# Mutating a nanobody against a bacterial peptidyl-prolyl cis-trans isomerase

The target is a bacterial peptidyl-prolyl cis-trans isomerase, or possibly one domain of it: MKIKKGCEVTFHYELRDEKGELIDSTFGGEPVHYVHGEGELISGLEEFLEGEEPGFTARVTISPEDGYGVRTEDLVVYAEADNFDDSVELKVGEVVETEDPDGETIEFVITEIDGDKVFLDGNHPLADKTLDYKIEVLEVA

The starting nanobody, numbered sequentially along the chain: QLQLVESGGGLVQAGGSMRLSCAASRNIRDFIMGWHRQAPGKQRELVAKISDHGTAYADSVKGRFTISRDNTKNTVYLQMNSLKVEDTAVYYCAASDRGGELDYWGQGTQVTVSS

Predicted starting complex, target first:
């Protein structure tokens, strides 16, 4: 069966950055299961899997723009400590949530606290990375 | 309807280089373009794919082959370096409609690598 929208796909991957450093791997463990065409994978990877069959293997290179995005300073912001609910623990590494104008939840990581200023970064950890995948398709249903 | 015509195949010695071209009858911007090959007695296999989002290569050709495209000429290329006898095959250009259900194939061009 060829992969198309609505198929349940089982595959292994190994993800490295452009310097060859390992980021993640499923080989030697449990494969990934996803439904194709539902936005469960980054679109750049999903498009190269479309139309393929069990036994397919490839090396896929995806630019940052089509992966987890290019890092933007628009998501590096600060807020006054007084603007946070008393229940929120303000410390470096803590995740805080807010909403964008469209009502979507945005997560920020606290990167620095300098006096009464709390510095926040909303960029994905893999932003700016070229993604090098090794993939192997196991099952399509 | 999209028509694909391959060219550039022929005889080459092992260790040599060859460049295949695939001319498309219309704009290819919205397609996932690719090269497949079929050796005698074997099933057709992927060689490379290209889209606006990136490239994919079979393990056997990574580092030796490079896929590229020129949207202004509606043409896809396969640069093949360090050719081996096992690269001998008919090479097919292919296009997949993004999110579509139709694949388009060329007639194929023979590549023969001699020792």
């Amino acid at each position: 069966m060829k992969i198309k929208k609505g198929c349940e796909v089982t595959f292994h991957y190994e993800l490295r950055d452009e310097k060859g450093e390992l980021i993640d791997s499923t080989f030697g463990g449990e494969p990934v299961h996803y439904v194709h065409g539902e936005g469960e994978l980054i679109s750049g990877l999903e498009e190269f899997l479309e139309g393929e069959e069990p036994g397919f293997t490839a090396r896929v290179t995806i630019s940052p723009e089509d992966g987890y995005g290019v890092r933007t300073e628009d998501l590096v912001v600060y807020a006054e400590a007084d603007n946070f609910d008393d229940s929120v623990e303000l410390k470096v590494g803590e995740v805080v949530e807010t909403e964008d104008p469209d009502g979507e939840t945005i997560e920020f990581v606290i990167t620095e606290i300098d006096g009464d200023k709390v510095f926040l970064d909303g960029n994905h950890p893999l932003a700016d990375k070229t993604l090098d995948y090794k993939i192997e398709v196991l099952e399509v249903a | 309807q999209l028509q694909l015509v391959e060219s550039g195949g022929g005889l080459v010695q092992a260790g040599g280089s060859m460049r295949l071209s695939c001319a498309a009858s219309r704009n290819i911007r919205d397609f996932i373009m690719g090269w497949h090959r079929q050796a005698p007695g074997k099933q057709r296999e992927l060689v490379a794919k290209i889209s606006d989002h990136g490239t994919a290569y079979a393990d056997s050709v990574k580092g030796r082959f490079t896929i590229s495209r020129d949207n202004t000429k509606n043409t896809v290329y396969l640069q093949m370096n360090s050719l081996k006898v096992e690269d001998t095959a008919v090479y097919y250009c292919a296009a997949s409609d993004r999110g579509g259900e139709l694949d388009y194939w060329g007639q194929g061009t023979q590549v023969t690598v001699s020792s």

All structures and binding effects here are model predictions, so experiments could give different answers.

1. Y57R changes a CDR2 tyrosine of the binder whose backbone hydrogen-bonds to the backbone of target Arg59. The mutation is predicted to be harmless but no real gain, so the starting sequence remains the working design. Arg57 keeps the backbone bond, packs against target Arg59, hydrogen-bonds to Thr61 and forms a salt bridge with Asp132. Binder Lys62, however, now sits near the like-charged target Arg59, which may offset these additions.

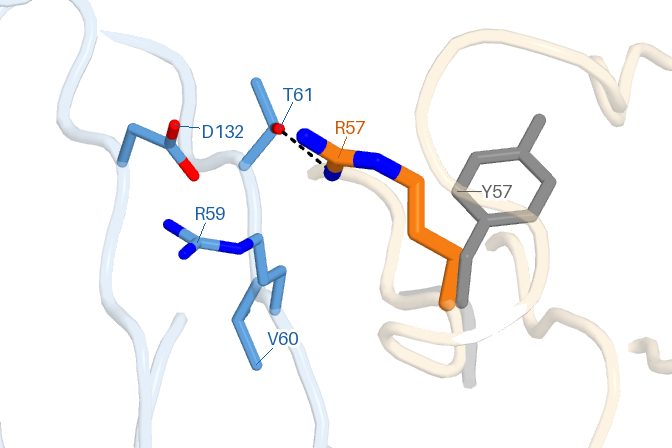
Y57R beside target Arg59, Thr61 and Asp132, with the old side chain gray, the new one orange and target residues blue. These views use one predicted model apiece and draw its polar contacts as dashes; the text goes by what most predictions agree on, which may be fewer bonds.

2. K49I replaces a CDR2 lysine that lies against target Phe48, hydrogen-bonds to its backbone and forms a salt bridge with Glu52. Predicted affinity is lower, and Lys49 stays. The mutant cannot be placed reliably on the target, but a likely cause is that an isoleucine side chain can make neither polar interaction.

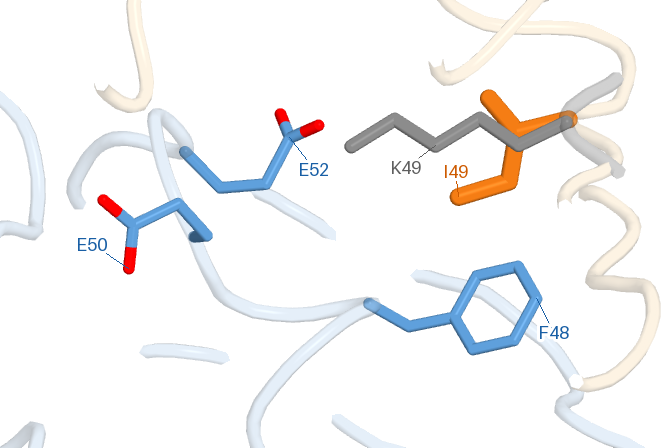
K49I with target Phe48, Glu50 and Glu52.

3. G54F puts an aromatic ring on a CDR2 glycine that only grazes target Phe48 and Thr61. Predicted affinity is much higher, and this mutant becomes the working design. Phe54 packs against target Glu47, Phe48 and Val60. The ring probably covers a largely hydrophobic patch that glycine, having no side chain, leaves open.

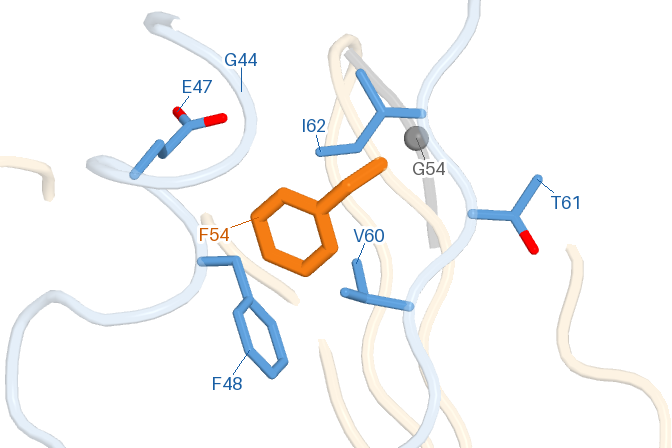
G54F with target Glu47, Phe48, Val60 and Thr61.

4. H53Q, T55H and R98Y come together. Binder His53 rests on target Glu47 and Asp66 and hydrogen-bonds to the latter, Thr55 pairs backbones with target Thr61, and Arg98 in CDR3 forms a salt bridge with target Glu47. The set is predicted to be very harmful and is dropped. No trustworthy complex emerges. Losing the positive charge at 98 may contribute, but the three effects cannot be separated.

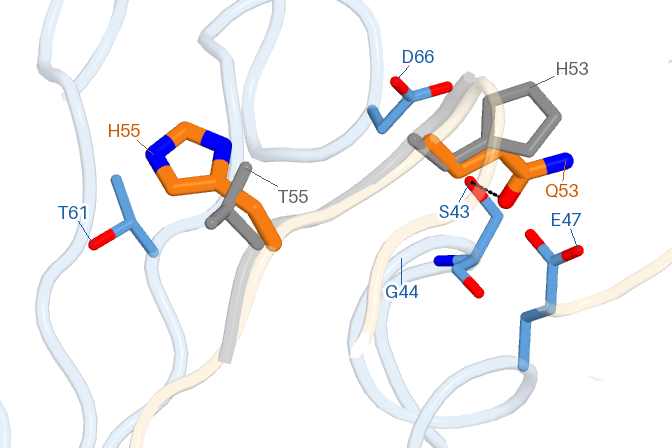
H53Q and T55H with target Glu47, Thr61 and Asp66.

5. K49R keeps the charge of the binder lysine that engages target Phe48 and Glu52. Predicted affinity is far lower, so the working design keeps its lysine. The binding geometry is too uncertain to read contacts from. Since isoleucine also does poorly, the site seems to need lysine's particular reach and compact charged tip, which arginine's broad guanidinium group does not reproduce.

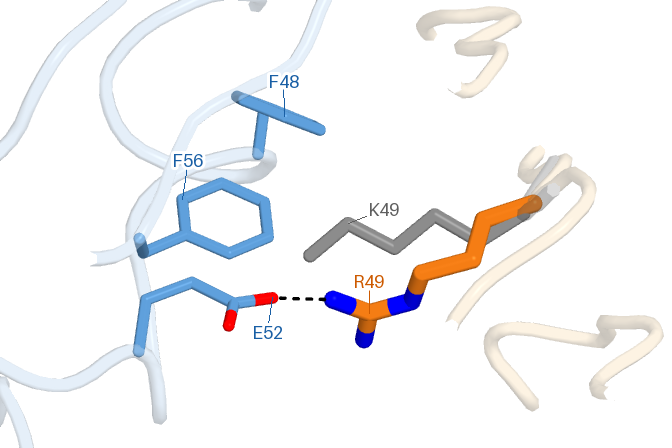
K49R with target Phe48, Glu52 and Phe56.

6. R98K makes the opposite swap in CDR3, where the arginine forms a salt bridge with target Glu47. Predicted affinity is essentially unchanged, and the mutation is not adopted. Lys98 makes the same bridge, suggesting that either positive side chain serves here, in contrast to binder position 49.

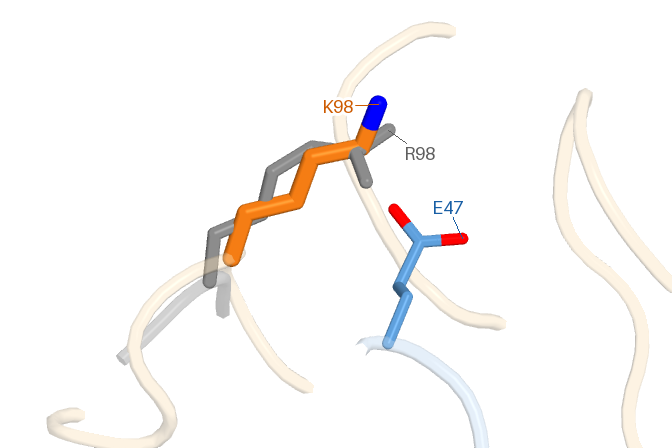
R98K with target Glu47.

7. S51G, F54Y and D103G alter three contacting residues of the binder. Ser51 hydrogen-bonds to target Glu47, Phe54 covers target Glu47, Phe48 and Val60, and Asp103 in CDR3 pairs with target Lys2. Together they are predicted to be very harmful, and none is kept. The model finds no dependable placement. The two glycines remove polar side chains and tyrosine brings a hydroxyl to a greasy patch, any of which could matter.

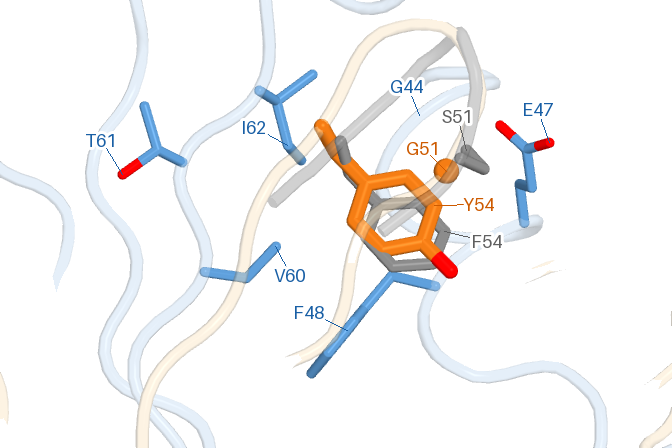
F54Y and S51G with target Glu47, Phe48 and Val60.

8. I32N, H53N and F54N put asparagine at three binder positions that lean on target Glu47. His53 also bonds to target Asp66, and Phe54 also meets target Phe48 and Val60. The mutant has lower predicted affinity and is set aside. Asn32 in CDR1 and Asn53 hardly reach the target. Asn54 hydrogen-bonds to target Glu47, Asp66 and the Ser63 backbone, and sits against Phe48, Ile62 and Asp66. The new hydrogen bonds apparently do not repay the lost packing, perhaps because polar groups must shed water to form them.

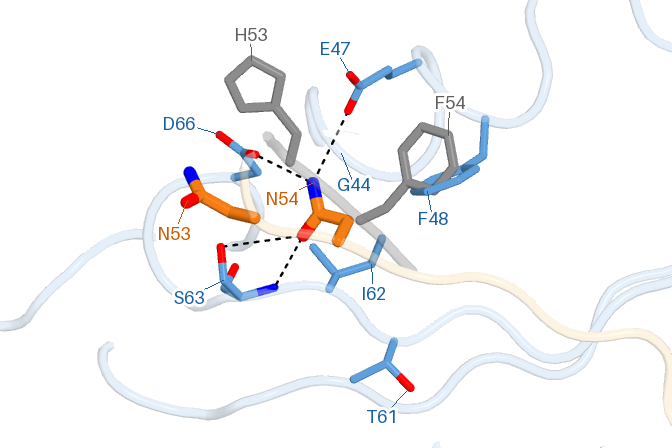
F54N and H53N with target Glu47, Phe48, Ile62, Ser63 and Asp66.

9. K49I, A56W and R98E change the binder lysine that engages target Phe48 and Glu52, a CDR2 alanine tucked against target Phe48 and Val60, and the arginine paired with target Glu47. Predicted affinity falls sharply, and the working design stands. There is no reliable structure to inspect. K49I is already unfavorable alone, while tryptophan may be too large for alanine's space and Glu98 may repel target Glu47.

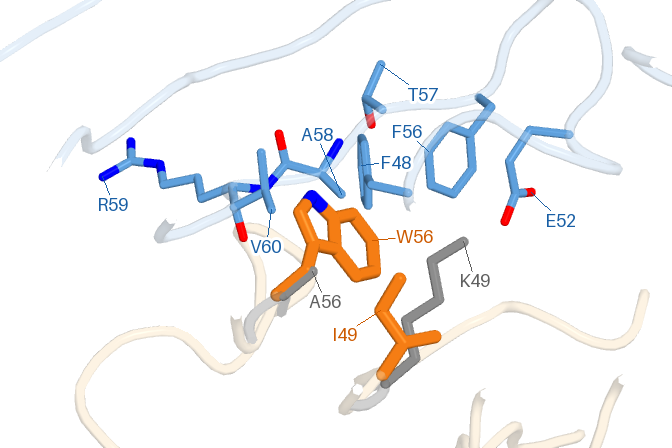
A56W and K49I laid onto the earlier design's pose, with target Phe48, Glu52 and Val60.

10. K49P, D52H and G99K replace the same lysine and two peripheral binder residues: Asp52 just brushes target Asp66, and Gly99 just brushes target Glu50. This combination is predicted to be very harmful and is discarded. How it would sit on the target is unclear. Proline removes the lysine's side-chain interactions and may distort the backbone, though the other two mutations could share the blame.

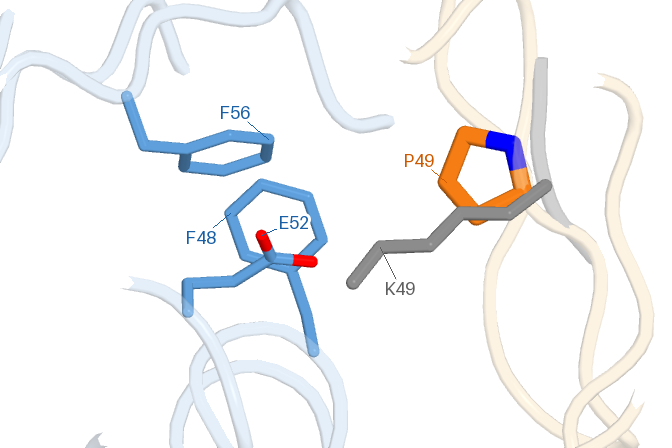
K49P laid onto the earlier design's pose, with target Phe48, Glu52 and Phe56.

11. H53Y and R98S change the binder histidine lying on target Glu47 and Asp66 and the arginine bridging to Glu47. Much lower predicted affinity follows, and neither is carried forward. The model does not settle on a binding mode. Serine cannot replace the salt bridge, and tyrosine may fit poorly among the acidic residues, but neither is tested alone.

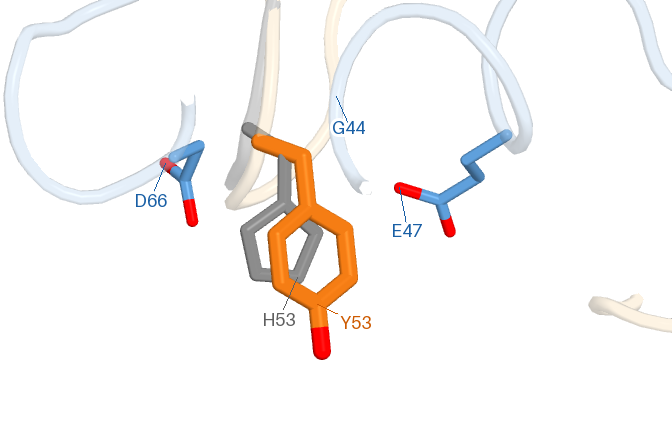
H53Y with target Gly44, Glu47 and Asp66.

12. F54V, Y57W and R98D act on the binder ring covering target Glu47, Phe48 and Val60, the tyrosine pairing backbones with target Arg59, and the arginine partnering target Glu47. The trio is predicted to be strongly harmful, leaving the working design as it is. Its contacts cannot be assigned with confidence. Plausibly, valine covers less of the patch and Asp98 puts a negative charge near target Glu47.

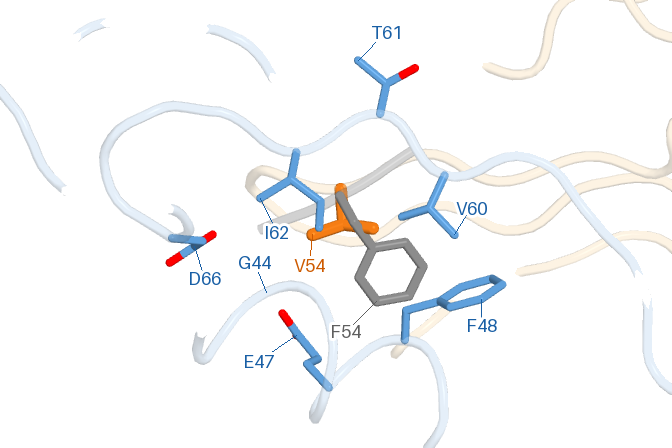
F54V with target Glu47, Phe48 and Val60.

13. D52P and F54Y both fall in CDR2, where Asp52 skims target Asp66 and Phe54 lies on target Glu47, Phe48 and Val60. Predicted affinity is far lower, and both are dropped. Tyr54 keeps the same packing partners, and Pro52 makes no lasting contact. Nearby, binder Ser51 loses its hydrogen bond to target Glu47, and His53 no longer rests on that residue. Proline may be reshaping the loop, although a cost from the tyrosine hydroxyl cannot be excluded.

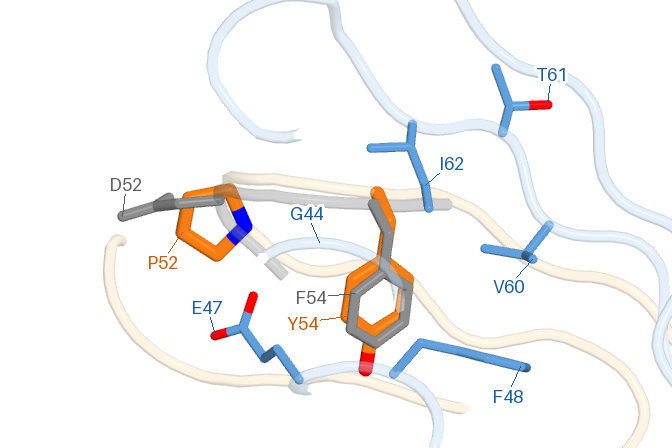
F54Y and D52P with target Glu47, Phe48 and Val60.

14. H53R and S96G change the binder histidine on target Glu47 and Asp66 and a CDR3 serine with no consistent target contact. The pair is predicted to be harmful and is not kept. Arg53 forms salt bridges with both acidic residues, and binder Glu101 gains one with target Lys2, while binder Asp52 comes close to the like-charged target Glu47. These mostly attractive contacts do not explain the loss. Gly96 makes no steady contact either, but it might loosen CDR3.

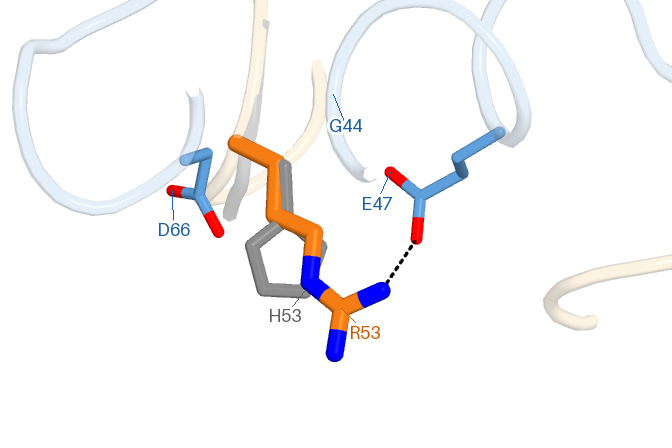
H53R with target Gly44, Glu47 and Asp66.

15. F31Y and H53K alter a CDR1 phenylalanine without stable target contact and, again, the histidine on target Glu47 and Asp66. They are predicted to be helpful, and both enter the working design. Tyr31 still has no stable contact. Lys53 gives up the hydrogen bond to target Asp66 but packs against Gly44 as well as Glu47 and Asp66. A slender positive side chain may suit this acidic surface, even though binder Asp52 again sits near target Glu47. This mutant alone cannot divide the credit.

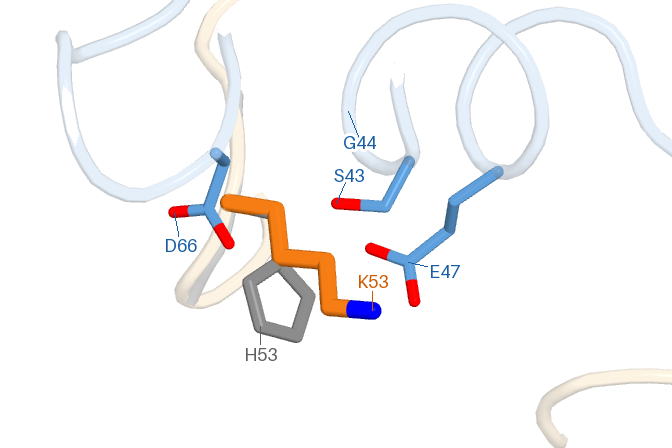
H53K with target Gly44, Glu47 and Asp66.

16. D97E, R98K and L102N all lie in CDR3. Of the old residues, only Arg98 steadily touches the target, through packing and a salt bridge with Glu47. Predicted affinity is higher, so the working design takes all three. Lys98 reproduces the arginine's contacts, and Glu97 and Asn102 add no steady ones, leaving the gain unexplained. R98K alone is neutral in an earlier background, so an indirect effect on the loop is possible.

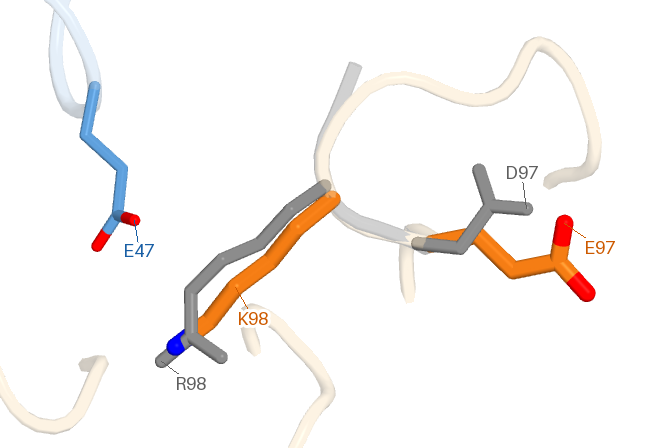
R98K and D97E with target Glu47.

17. K53H restores the original histidine where the binder lysine lies along target Gly44, Glu47 and Asp66. The reversion is predicted to be harmful, and Lys53 stays. His53 regains its hydrogen bond to target Asp66, and binder Asp52 is no longer close to target Glu47, but the contact with target Gly44 goes. This single mutation shows a modelled preference for lysine over histidine, probably reflecting its reach and charge together.

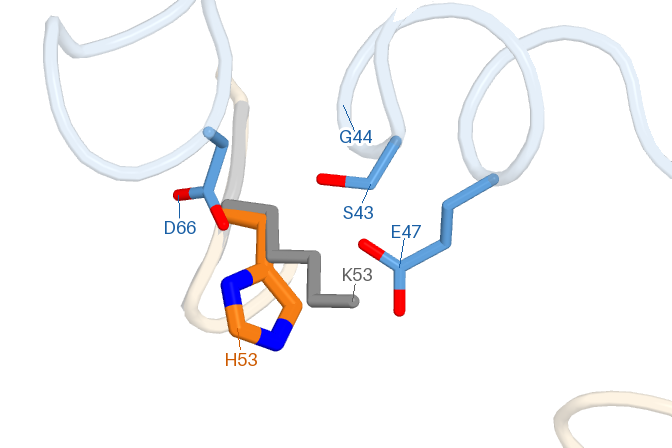
K53H with target Gly44, Glu47 and Asp66.

18. K53H and F54G revert both the binder lysine on target Gly44, Glu47 and Asp66 and the ring on target Glu47, Phe48 and Val60. Predicted affinity is much lower, and the working design is unchanged. His53 touches all of the lysine's partners and hydrogen-bonds to target Asp66 and, backbone to backbone, Ser63. Gly54 scarcely meets target Phe48 and Thr61. The larger loss than with K53H alone points again to the packing of Phe54.

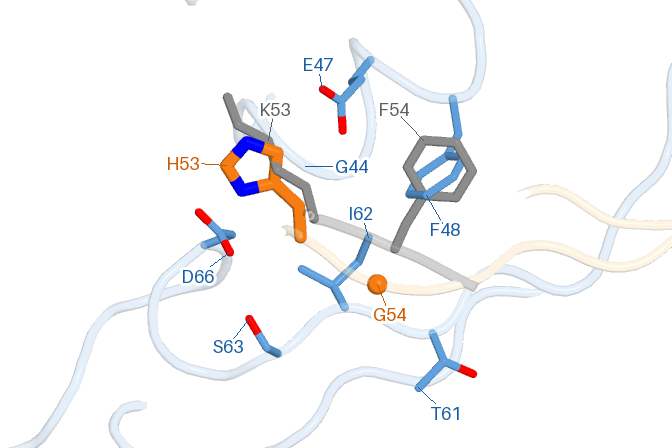
K53H and F54G with target Gly44, Glu47, Phe48, Thr61, Ser63 and Asp66.

The best design overall is mutant 16, carrying F31Y, H53K, G54F, D97E, R98K and L102N. Its predicted affinity is far higher than that of the starting nanobody, and its interface is modelled with moderate confidence.

Its sequence is: QLQLVESGGGLVQAGGSMRLSCAASRNIRDYIMGWHRQAPGKQRELVAKISDKFTAYADSVKGRFTISRDNTKNTVYLQMNSLKVEDTAVYYCAASEKGGENDYWGQGTQVTVSS

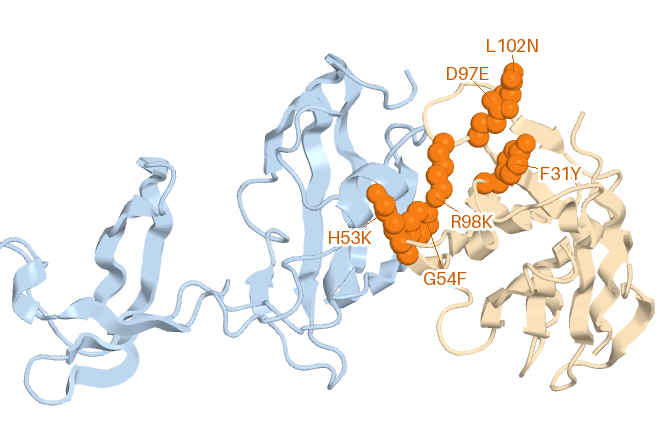
The final complex, with the target pale blue, the binder pale orange and side chains that differ from the start as orange spheres.

The predictions favor a binder that grips this target mainly through CDR2. The clearest gain comes from phenylalanine at binder position 54, covering target Glu47, Phe48 and Val60. Binder Ala56 shares that patch, and framework Leu46 rests on target Phe56. Binder residues 55 and 57 pair their backbones with a target strand at Thr61 and Arg59, with either tyrosine or arginine tolerated at 57, and framework Asp59 adds a salt bridge to target Arg59.

Around that core, the predictions favor positive side chains facing the target's acidic residues. Binder position 49 does best with lysine, reaching target Glu52 and the Phe48 backbone. Position 53 prefers lysine to histidine, and position 98 accepts lysine or arginine opposite target Glu47, which also takes a hydrogen bond from binder Ser51.

The firmest things to avoid are replacing Lys49, even with arginine, and leaving glycine at 54. Neutral or acidic residues at 98, proline in CDR2, tryptophan at 56, and tyrosine, valine or asparagine at 54 also accompany lower predicted affinity, though they appear only alongside other mutations. Extra hydrogen bonds or salt bridges do not by themselves ensure higher predicted affinity, so they are a poor reason to give up the packing at 54.